# Nanobody design against a DUF2789 domain-containing protein

The target is a DUF2789 domain-containing protein from Oceanospirillaceae.

Target sequence: MLYYDTEMQQLFKQLGLNDDPDSIDDFIEQNKIYTHELHIADAPCWSKSQSDFLRESIYYDSKWSDSIDELDIILRN

Starting nanobody, numbered sequentially along the chain: QVQLVQSGGGLVQAGGSLRLSCAASVRDFSLYTLGWYRQAPGKQRELVADIYVGGRTDYADSGKGRFTISRDNAKNTVYLQMNRLKPEDTAVYYCHAADGFPKEDEAWGQGTQVTVSS

In silico complex, binder last:
């Protein structure tokens, strides 16, 4: 089990997901990205609102972008 | 620029219900975190409920089980349904929008008085 900082937990809350560490672990385990070229916002686990949020957050380099980059790394490991 | 216009509110007897509405003048309403806050005279403004981009809701203990926040992204509107109202719910209620794009702007509605008589 990885330890998740406050920023990662806030990202999960913003996405409308359970943000306790066990729920984050479960989400990551169930939604690994194996396609190297796939943009994180295009992963099949997201709703349209979630995908749009991720895409816009990266595009505008929002306060969420560092946490999204971290999630991207974790989902591909 | 985000503009939030509130409606609803007013005077109601204890045990009654009110529905507050807040219409946003924004593009990409679905990407905002929305909320309702309240402030009674002489007290600090306090969170009542939040609703996040993904649809998750959080409630303060004072209204949990009685209040329901919801959003209609097609109408750019957030709602607060308040049931079984108590005199201690008397306050000015404010809608709130945060974390929008391209800037992470914050906006507040003008406030609406809710008065619950015993």
């Amino acid at each position: 089990m990885l330890y998740y900082d406050t920023e990662m937990q806030q990202l999960f809350k913003q996405l409308g997901l359970n943000d306790d560490p066990d729920s984050i672990d479960d989400f990551i385990e169930q939604n690994k990205i194996y396609t190297h070229e796939l943009h994180i916002a295009d992963a099949p686990c997201w709703s349209k609102s979630q995908s749009d949020f991720l895409r816009e957050s990266i595009y505008y380099d929002s306060k969420w972008s560092d946490s999204i980059d971290e999630l991207d790394i974790i989902l591909r490991n | 620029q985000v503009q939030l216009v509130q409606s609803g509110g007013g005077l109601v007897q204890a045990g009654g219900s009110l529905r507050l509405s807040c219409a946003a003048s924004v593009r990409d309403f679905s990407l905002y975190t929305l909320g309702w806050y309240r402030q009674a005279p002489g007290k600090q403004r306090e969170l009542v409920a939040d609703i996040y981009v993904g649809g998750r809701t959080d409630y303060a203990d004072s209204g949990k089980g009685r209040f329901t926040i919801s959003r209609d992204n097609a109408k750019n509107t957030v709602y607060l349904q308040m049931n079984r109202l108590k005199p201690e719910d008397t306050a000015v209620y404010y809608c709130h929008a945060a974390d929008g794009f391209p800037k992470e702007d914050e906006a507040w509605g003008q406030g609406t008085q809710v008065t619950v008589s015993s």

All structures and outcomes here are computed, and none has been measured experimentally.

## Round 1

Q: What do T33V/Y52F do to the nanobody?

A: The variant is predicted to bind worse and is dropped. Originally, Thr33 in CDR1 hydrogen-bonds to target Gln14, while Tyr52 in CDR2 rests against target Lys13 and Gln14. Both substitutions remove a hydroxyl, but the variant cannot be placed reliably, so the cause is uncertain.

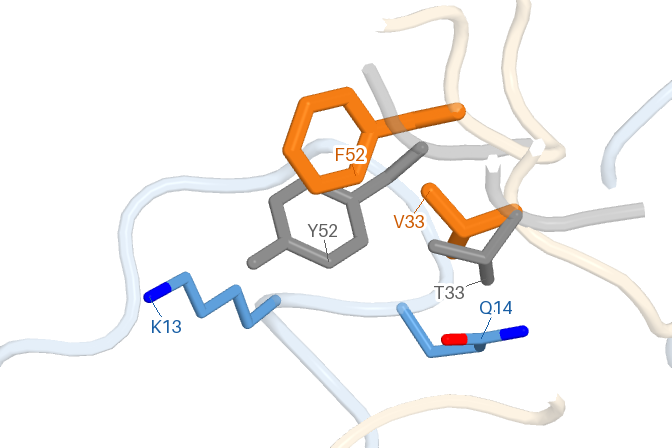
T33V/Y52F near target Lys13 and Gln14, with old side chains gray, new ones orange and target residues blue. Each close-up shows one of several predicted models, with close polar atoms joined by dashes; the text follows the consensus of the predictions, so the two can differ.

## Round 2

Q: How does L31V/T33A/Y52D fare?

A: Predicted binding is greatly reduced, with no dependable pose, and the starting design stays. Leu31 in CDR1 normally lies against target Asp52, Phe53 and Glu56. All three new side chains are smaller, which may leave too little contact surface.

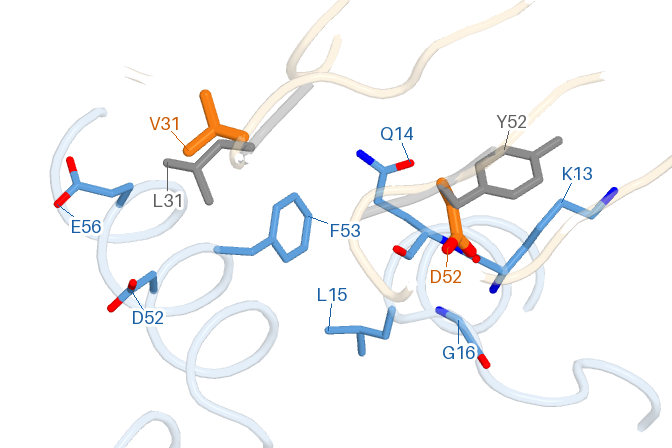
L31V/Y52D, overlaid on the earlier pose, near target Lys13, Gln14, Asp52, Phe53 and Glu56.

## Round 3

Q: What about Y52E/P102W?

A: This pair comes out far behind in the prediction and is discarded. Glutamate could in principle pair with target Lys13, but lacks tyrosine's flat face. Tryptophan adds bulk and removes the backbone constraint of CDR3's Pro102, which touches target Tyr60. With the pose unresolved, either could be responsible.

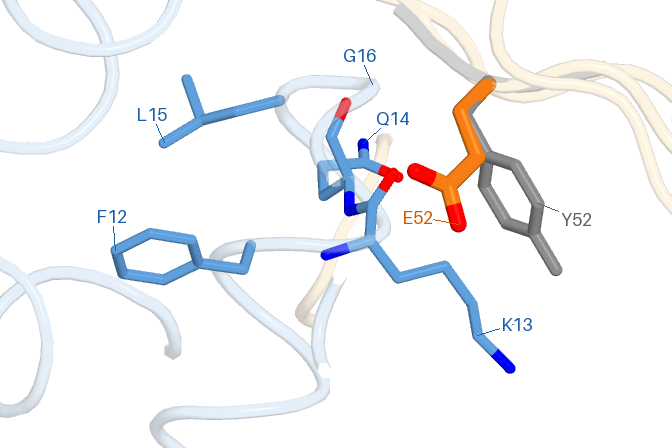
Y52E, overlaid on the earlier pose, near target Lys13, Gln14 and Gly16.

## Round 4

Q: What follows from R56I/F101Y?

A: The variant is expected to be a much weaker binder and is not kept. Isoleucine cannot reproduce the salt bridge from CDR2's Arg56 to target Asp19, or its hydrogen bond to the Leu17 backbone. In CDR3, Phe101 sits among target Phe53, Glu56, Ser57, Tyr60 and Ser62, where an added hydroxyl may fit poorly. No trustworthy pose is available to check this.

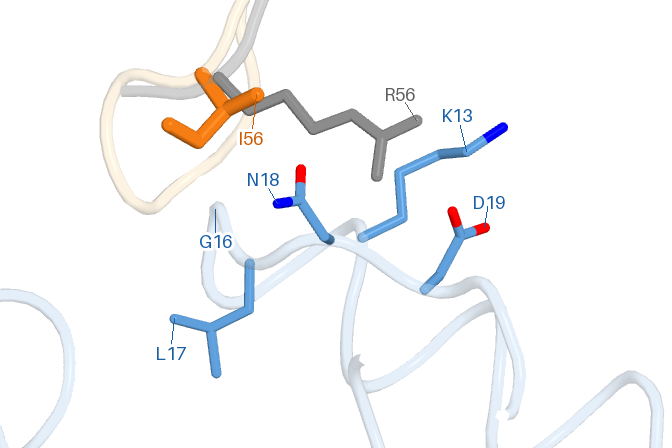
R56I, overlaid on the earlier pose, near target Lys13, Gly16, Leu17 and Asp19.

## Round 5

Q: How does R56Y/F101S/E104N compare with the starting design?

A: It is far inferior by the score and is set aside, its placement uncertain. Besides replacing Arg56, it alters Glu104, which hydrogen-bonds to the backbone of target Lys63. Serine at binder position 101 would also leave most of the ring's space empty, a plausible cost.

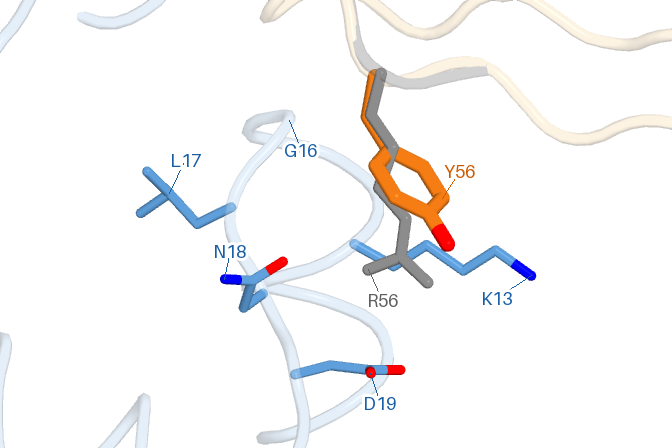
R56Y near target Lys13, Gly16, Leu17 and Asp19.

## Round 6

Q: What happens with A98Y/D99N in CDR3?

A: Predicted binding is improved, making this the best design so far. Ala98 has no stable contact, whereas Tyr98 touches target Trp64, hydrogen-bonds to Lys63 and bonds through its backbone to Gln14. Asn99 gives up a salt bridge with target Lys63 but makes a backbone hydrogen bond to Trp64.

Nearby, the binder's Gly100 gains a backbone bond with target Lys63, while Gly54 loses one with Gln14. The gain probably reflects a better-seated CDR3, though neither substitution is tested alone.

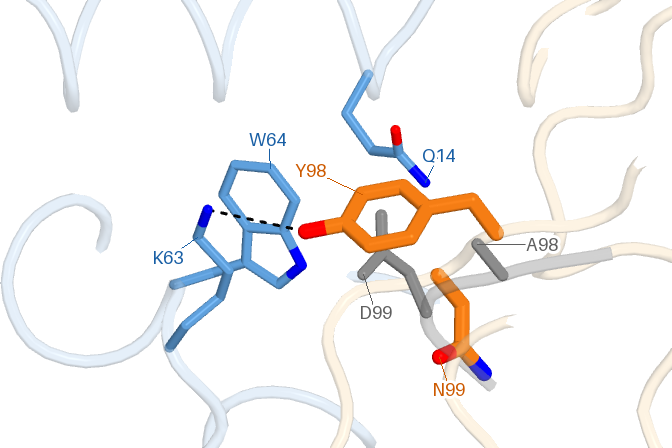
A98Y/D99N near target Gln14, Lys63 and Trp64.

## Round 7

Q: What is the effect of adding T33V/F101I?

A: The variant is predicted to bind better, and both substitutions are carried forward. Val33 replaces a hydrogen bond to target Gln14 with nonpolar contact, and the binder's Tyr98 now leans on Gln14 too. Ile101 retains contact with target Phe53, Glu56, Ser57, Tyr60 and Ser62, losing only the Trp64 contact acquired in round 6. That patch apparently accepts hydrophobic bulk without a ring. Since T33V also appears in round 1, its effect may depend on the accompanying residues.

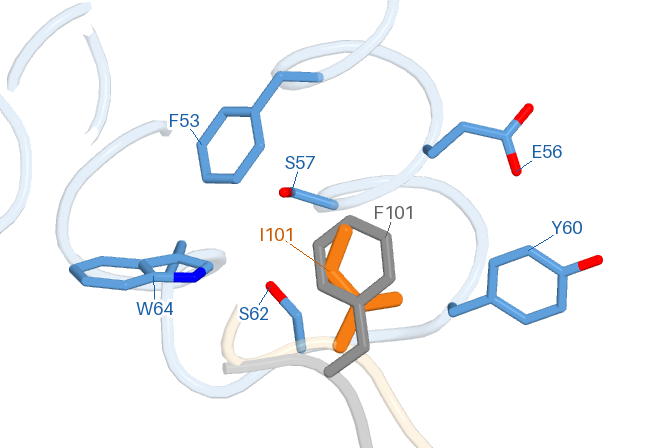
F101I near target Phe53, Glu56, Ser57, Tyr60, Ser62 and Trp64.

## Round 8

Q: Where does G54A/R56Y/Y98V leave the design?

A: It falls far behind in the prediction, with no credible pose, so the round 7 design remains. The binder's Gly54 only grazes target Leu15, Ser47, Ser49 and Gln50, but glycine's flexibility may matter to CDR2. Tyr56 could crowd target Gly16, and Val98 lacks the ring that lies against Gln14.

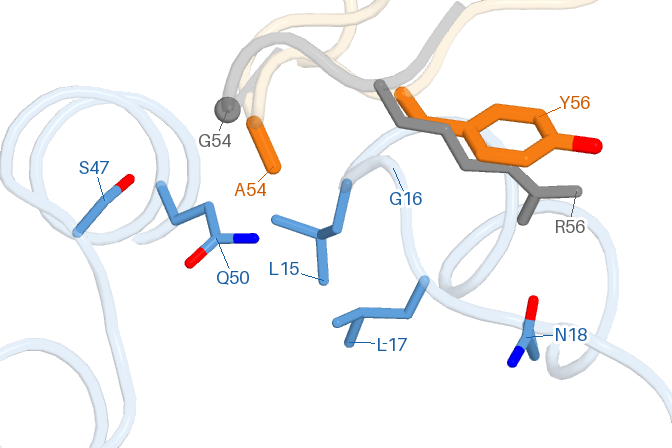
G54A/R56Y, overlaid on the earlier pose, near target Leu15, Gly16, Leu17, Ser47 and Gln50.

## Round 9

Q: What does Y52F/K103P change?

A: Predicted binding is essentially unchanged, and the pair is not adopted. Phe52 meets target Lys13, Gln14 and Gly16 just as tyrosine does, suggesting that the ring matters more than its hydroxyl here. Neither lysine nor proline at CDR3 position 103 makes lasting contact with the target.

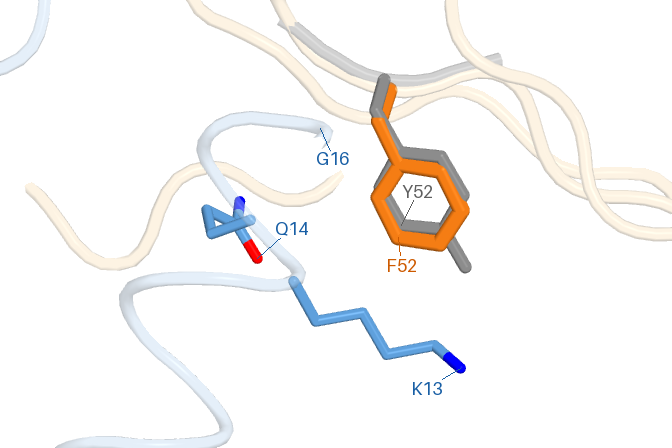
Y52F near target Lys13, Gln14 and Gly16.

## Round 10

Q: And Y52F/G100D?

A: This variant is predicted to bind much worse and is rejected. Asp100 gains a salt bridge with target Lys63 and a hydrogen bond to Trp64, but loses glycine's backbone-to-backbone bond with Lys63. The binder's Phe52, Val33 and Val53 also lose touch with target Gly16, Gln14 and Leu15, respectively. Because Y52F is tolerated in round 9, G100D is the likelier cause, perhaps by shifting how the loops sit.

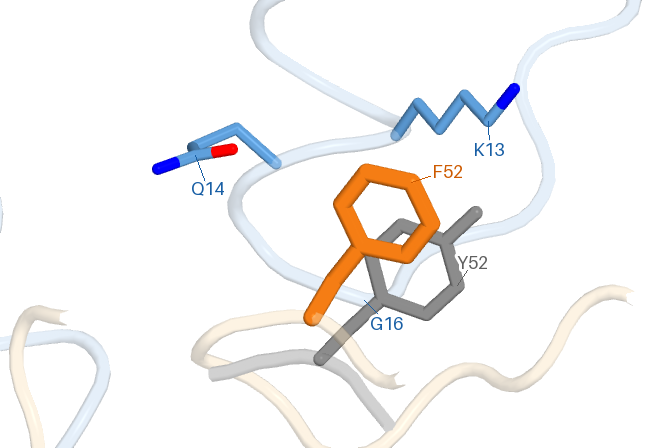
Y52F near target Lys13, Gln14 and Gly16.

## Round 11

Q: What comes of Y98F/I101V?

A: Predicted binding is sharply reduced, and neither substitution is retained. Phe98 touches target Gln14 and Trp64, but its backbone hydrogen bond to Gln14 is gone. Val101 still reaches target Ser57, Tyr60 and Ser62, but no longer Phe53 or Glu56. Each substitution removes just one heavy atom, so the fit seems tight at one or both positions.

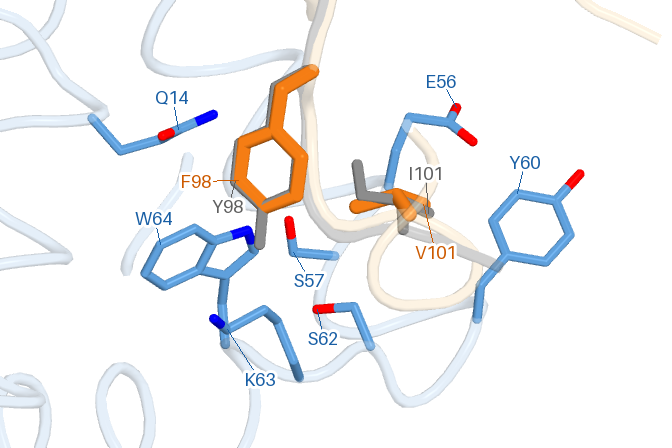
Y98F/I101V near target Gln14, Glu56, Ser57, Tyr60, Ser62, Lys63 and Trp64.

## Round 12

Q: How does Y98W/N99V perform?

A: By the score it is far inferior, and it is dropped. The binder's Tyr98 and Asn99 bond through their backbones to target Gln14 and Trp64. A larger ring or a branched valine could disturb that geometry, though the modelled pose is too doubtful to tell.

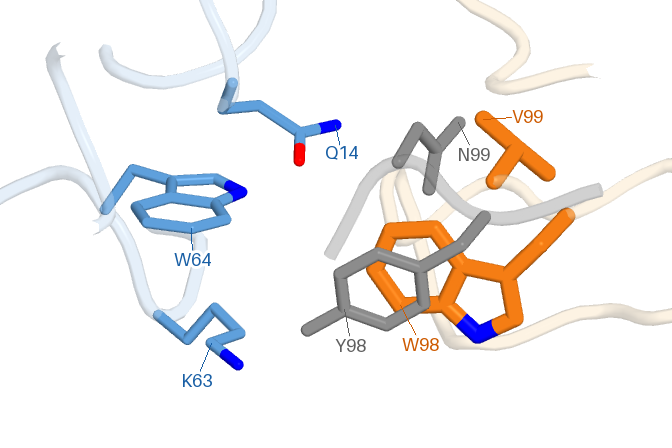
Y98W/N99V near target Gln14, Lys63 and Trp64.

## Round 13

Q: What results from V33T/V53A/Y98G?

A: A much weaker binder is expected, so the round 7 design stands. All three binder positions engage target Gln14, and CDR2's Val53 also nestles against Leu15, Ser49, Gln50 and Phe53. The variant finds no convincing placement, and the loss of nonpolar surface around Gln14 is a reasonable suspect.

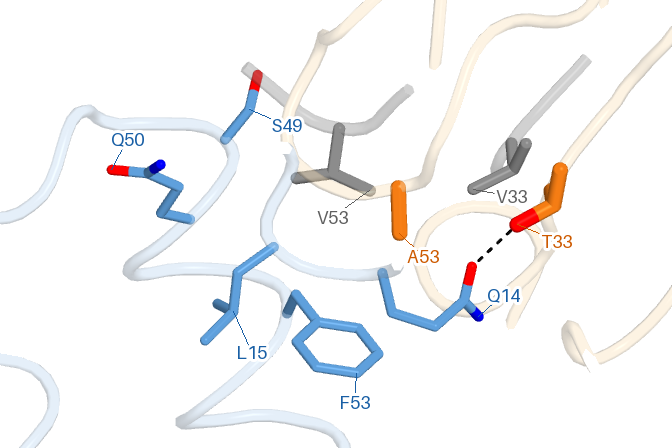
V33T/V53A near target Gln14, Leu15, Ser49, Gln50 and Phe53.

## Round 14

Q: What does the prediction say of Y52I/Y98R?

A: The pair comes out far behind and is abandoned. It removes both binder rings that lie against target Gln14, and arginine may bring positive charge near target Lys63. Lacking a reliable pose, these explanations remain guesses.

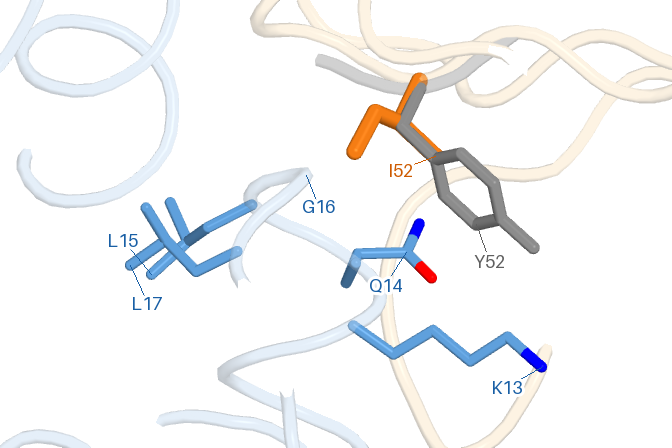
Y52I, overlaid on the earlier pose, near target Lys13, Gln14 and Gly16.

## Round 15

Q: How does Y52D/D58T/I101T turn out?

A: It is predicted to bind far worse, cannot be positioned with confidence and is not kept. CDR2's Asp58 only brushes target Lys13 at this stage. The larger costs are probably losing the Tyr52 ring and putting a small polar threonine where Ile101 spans target Phe53 and Tyr60.

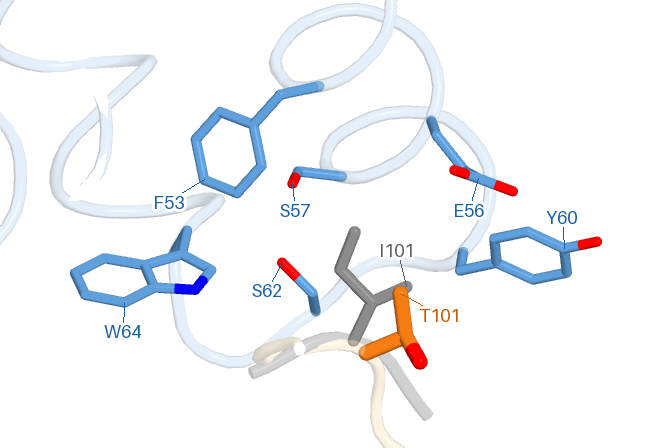
I101T near target Phe53, Glu56, Ser57, Tyr60 and Ser62.

## Round 16

Q: What do R56A/D58E/P102S bring?

A: The variant comes out ahead in the prediction and becomes the best design so far. Glu58, one carbon longer than aspartate, forms a salt bridge with target Lys13. Ala56 still touches target Gly16 but gives up the bond to the Leu17 backbone. Removing arginine's charge may make the area more welcoming to Lys13.

Ser102 lacks proline's contact with target Ser62. Elsewhere, the binder's Tyr98 regains its hydrogen bond to target Lys63, while Gly100 loses its backbone bond there. The salt bridge is a plausible contributor, but the three substitutions are not separated.

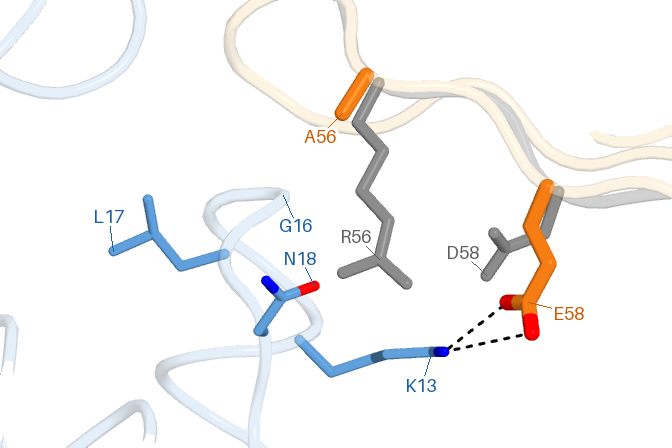
R56A/D58E near target Lys13, Gly16 and Leu17.

## The final design

The best design overall carries T33V/R56A/D58E/A98Y/D99N/F101I/P102S. It is predicted to bind far better than the starting nanobody, and its interface is modelled with confidence.

Final sequence: QVQLVQSGGGLVQAGGSLRLSCAASVRDFSLYVLGWYRQAPGKQRELVADIYVGGATEYADSGKGRFTISRDNAKNTVYLQMNRLKPEDTAVYYCHAYNGISKEDEAWGQGTQVTVSS

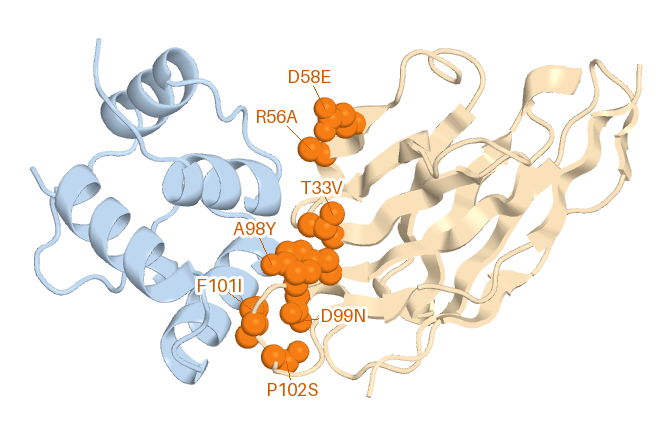
The final complex, with the target pale blue, the binder pale orange and side chains that differ from the start as orange spheres.

## What this target wants

The predictions favor surrounding target Gln14 with an aromatic ring at binder position 52, valines at 33 and 53, and tyrosine at 98, with backbone hydrogen bonds from 53 and 98. Beside this cluster, Glu58 pairs with target Lys13, and a small Ala56 suffices against Gly16.

Along the target helix bearing Phe53 and Tyr60, they favor substantial hydrophobic side chains, namely the binder's Leu31 and Ile101. At target Lys63 and Trp64, the preferred arrangement uses neutral hydrogen bonds from the binder's Tyr98 and Asn99, with glycine kept at 100.

The predictions discourage losing the ring at binder position 52, replacing Tyr98, placing valine or a small polar residue at 101, and adding aspartate at 100 despite its salt bridge. Every round combines substitutions, so these preferences for individual positions are inferences.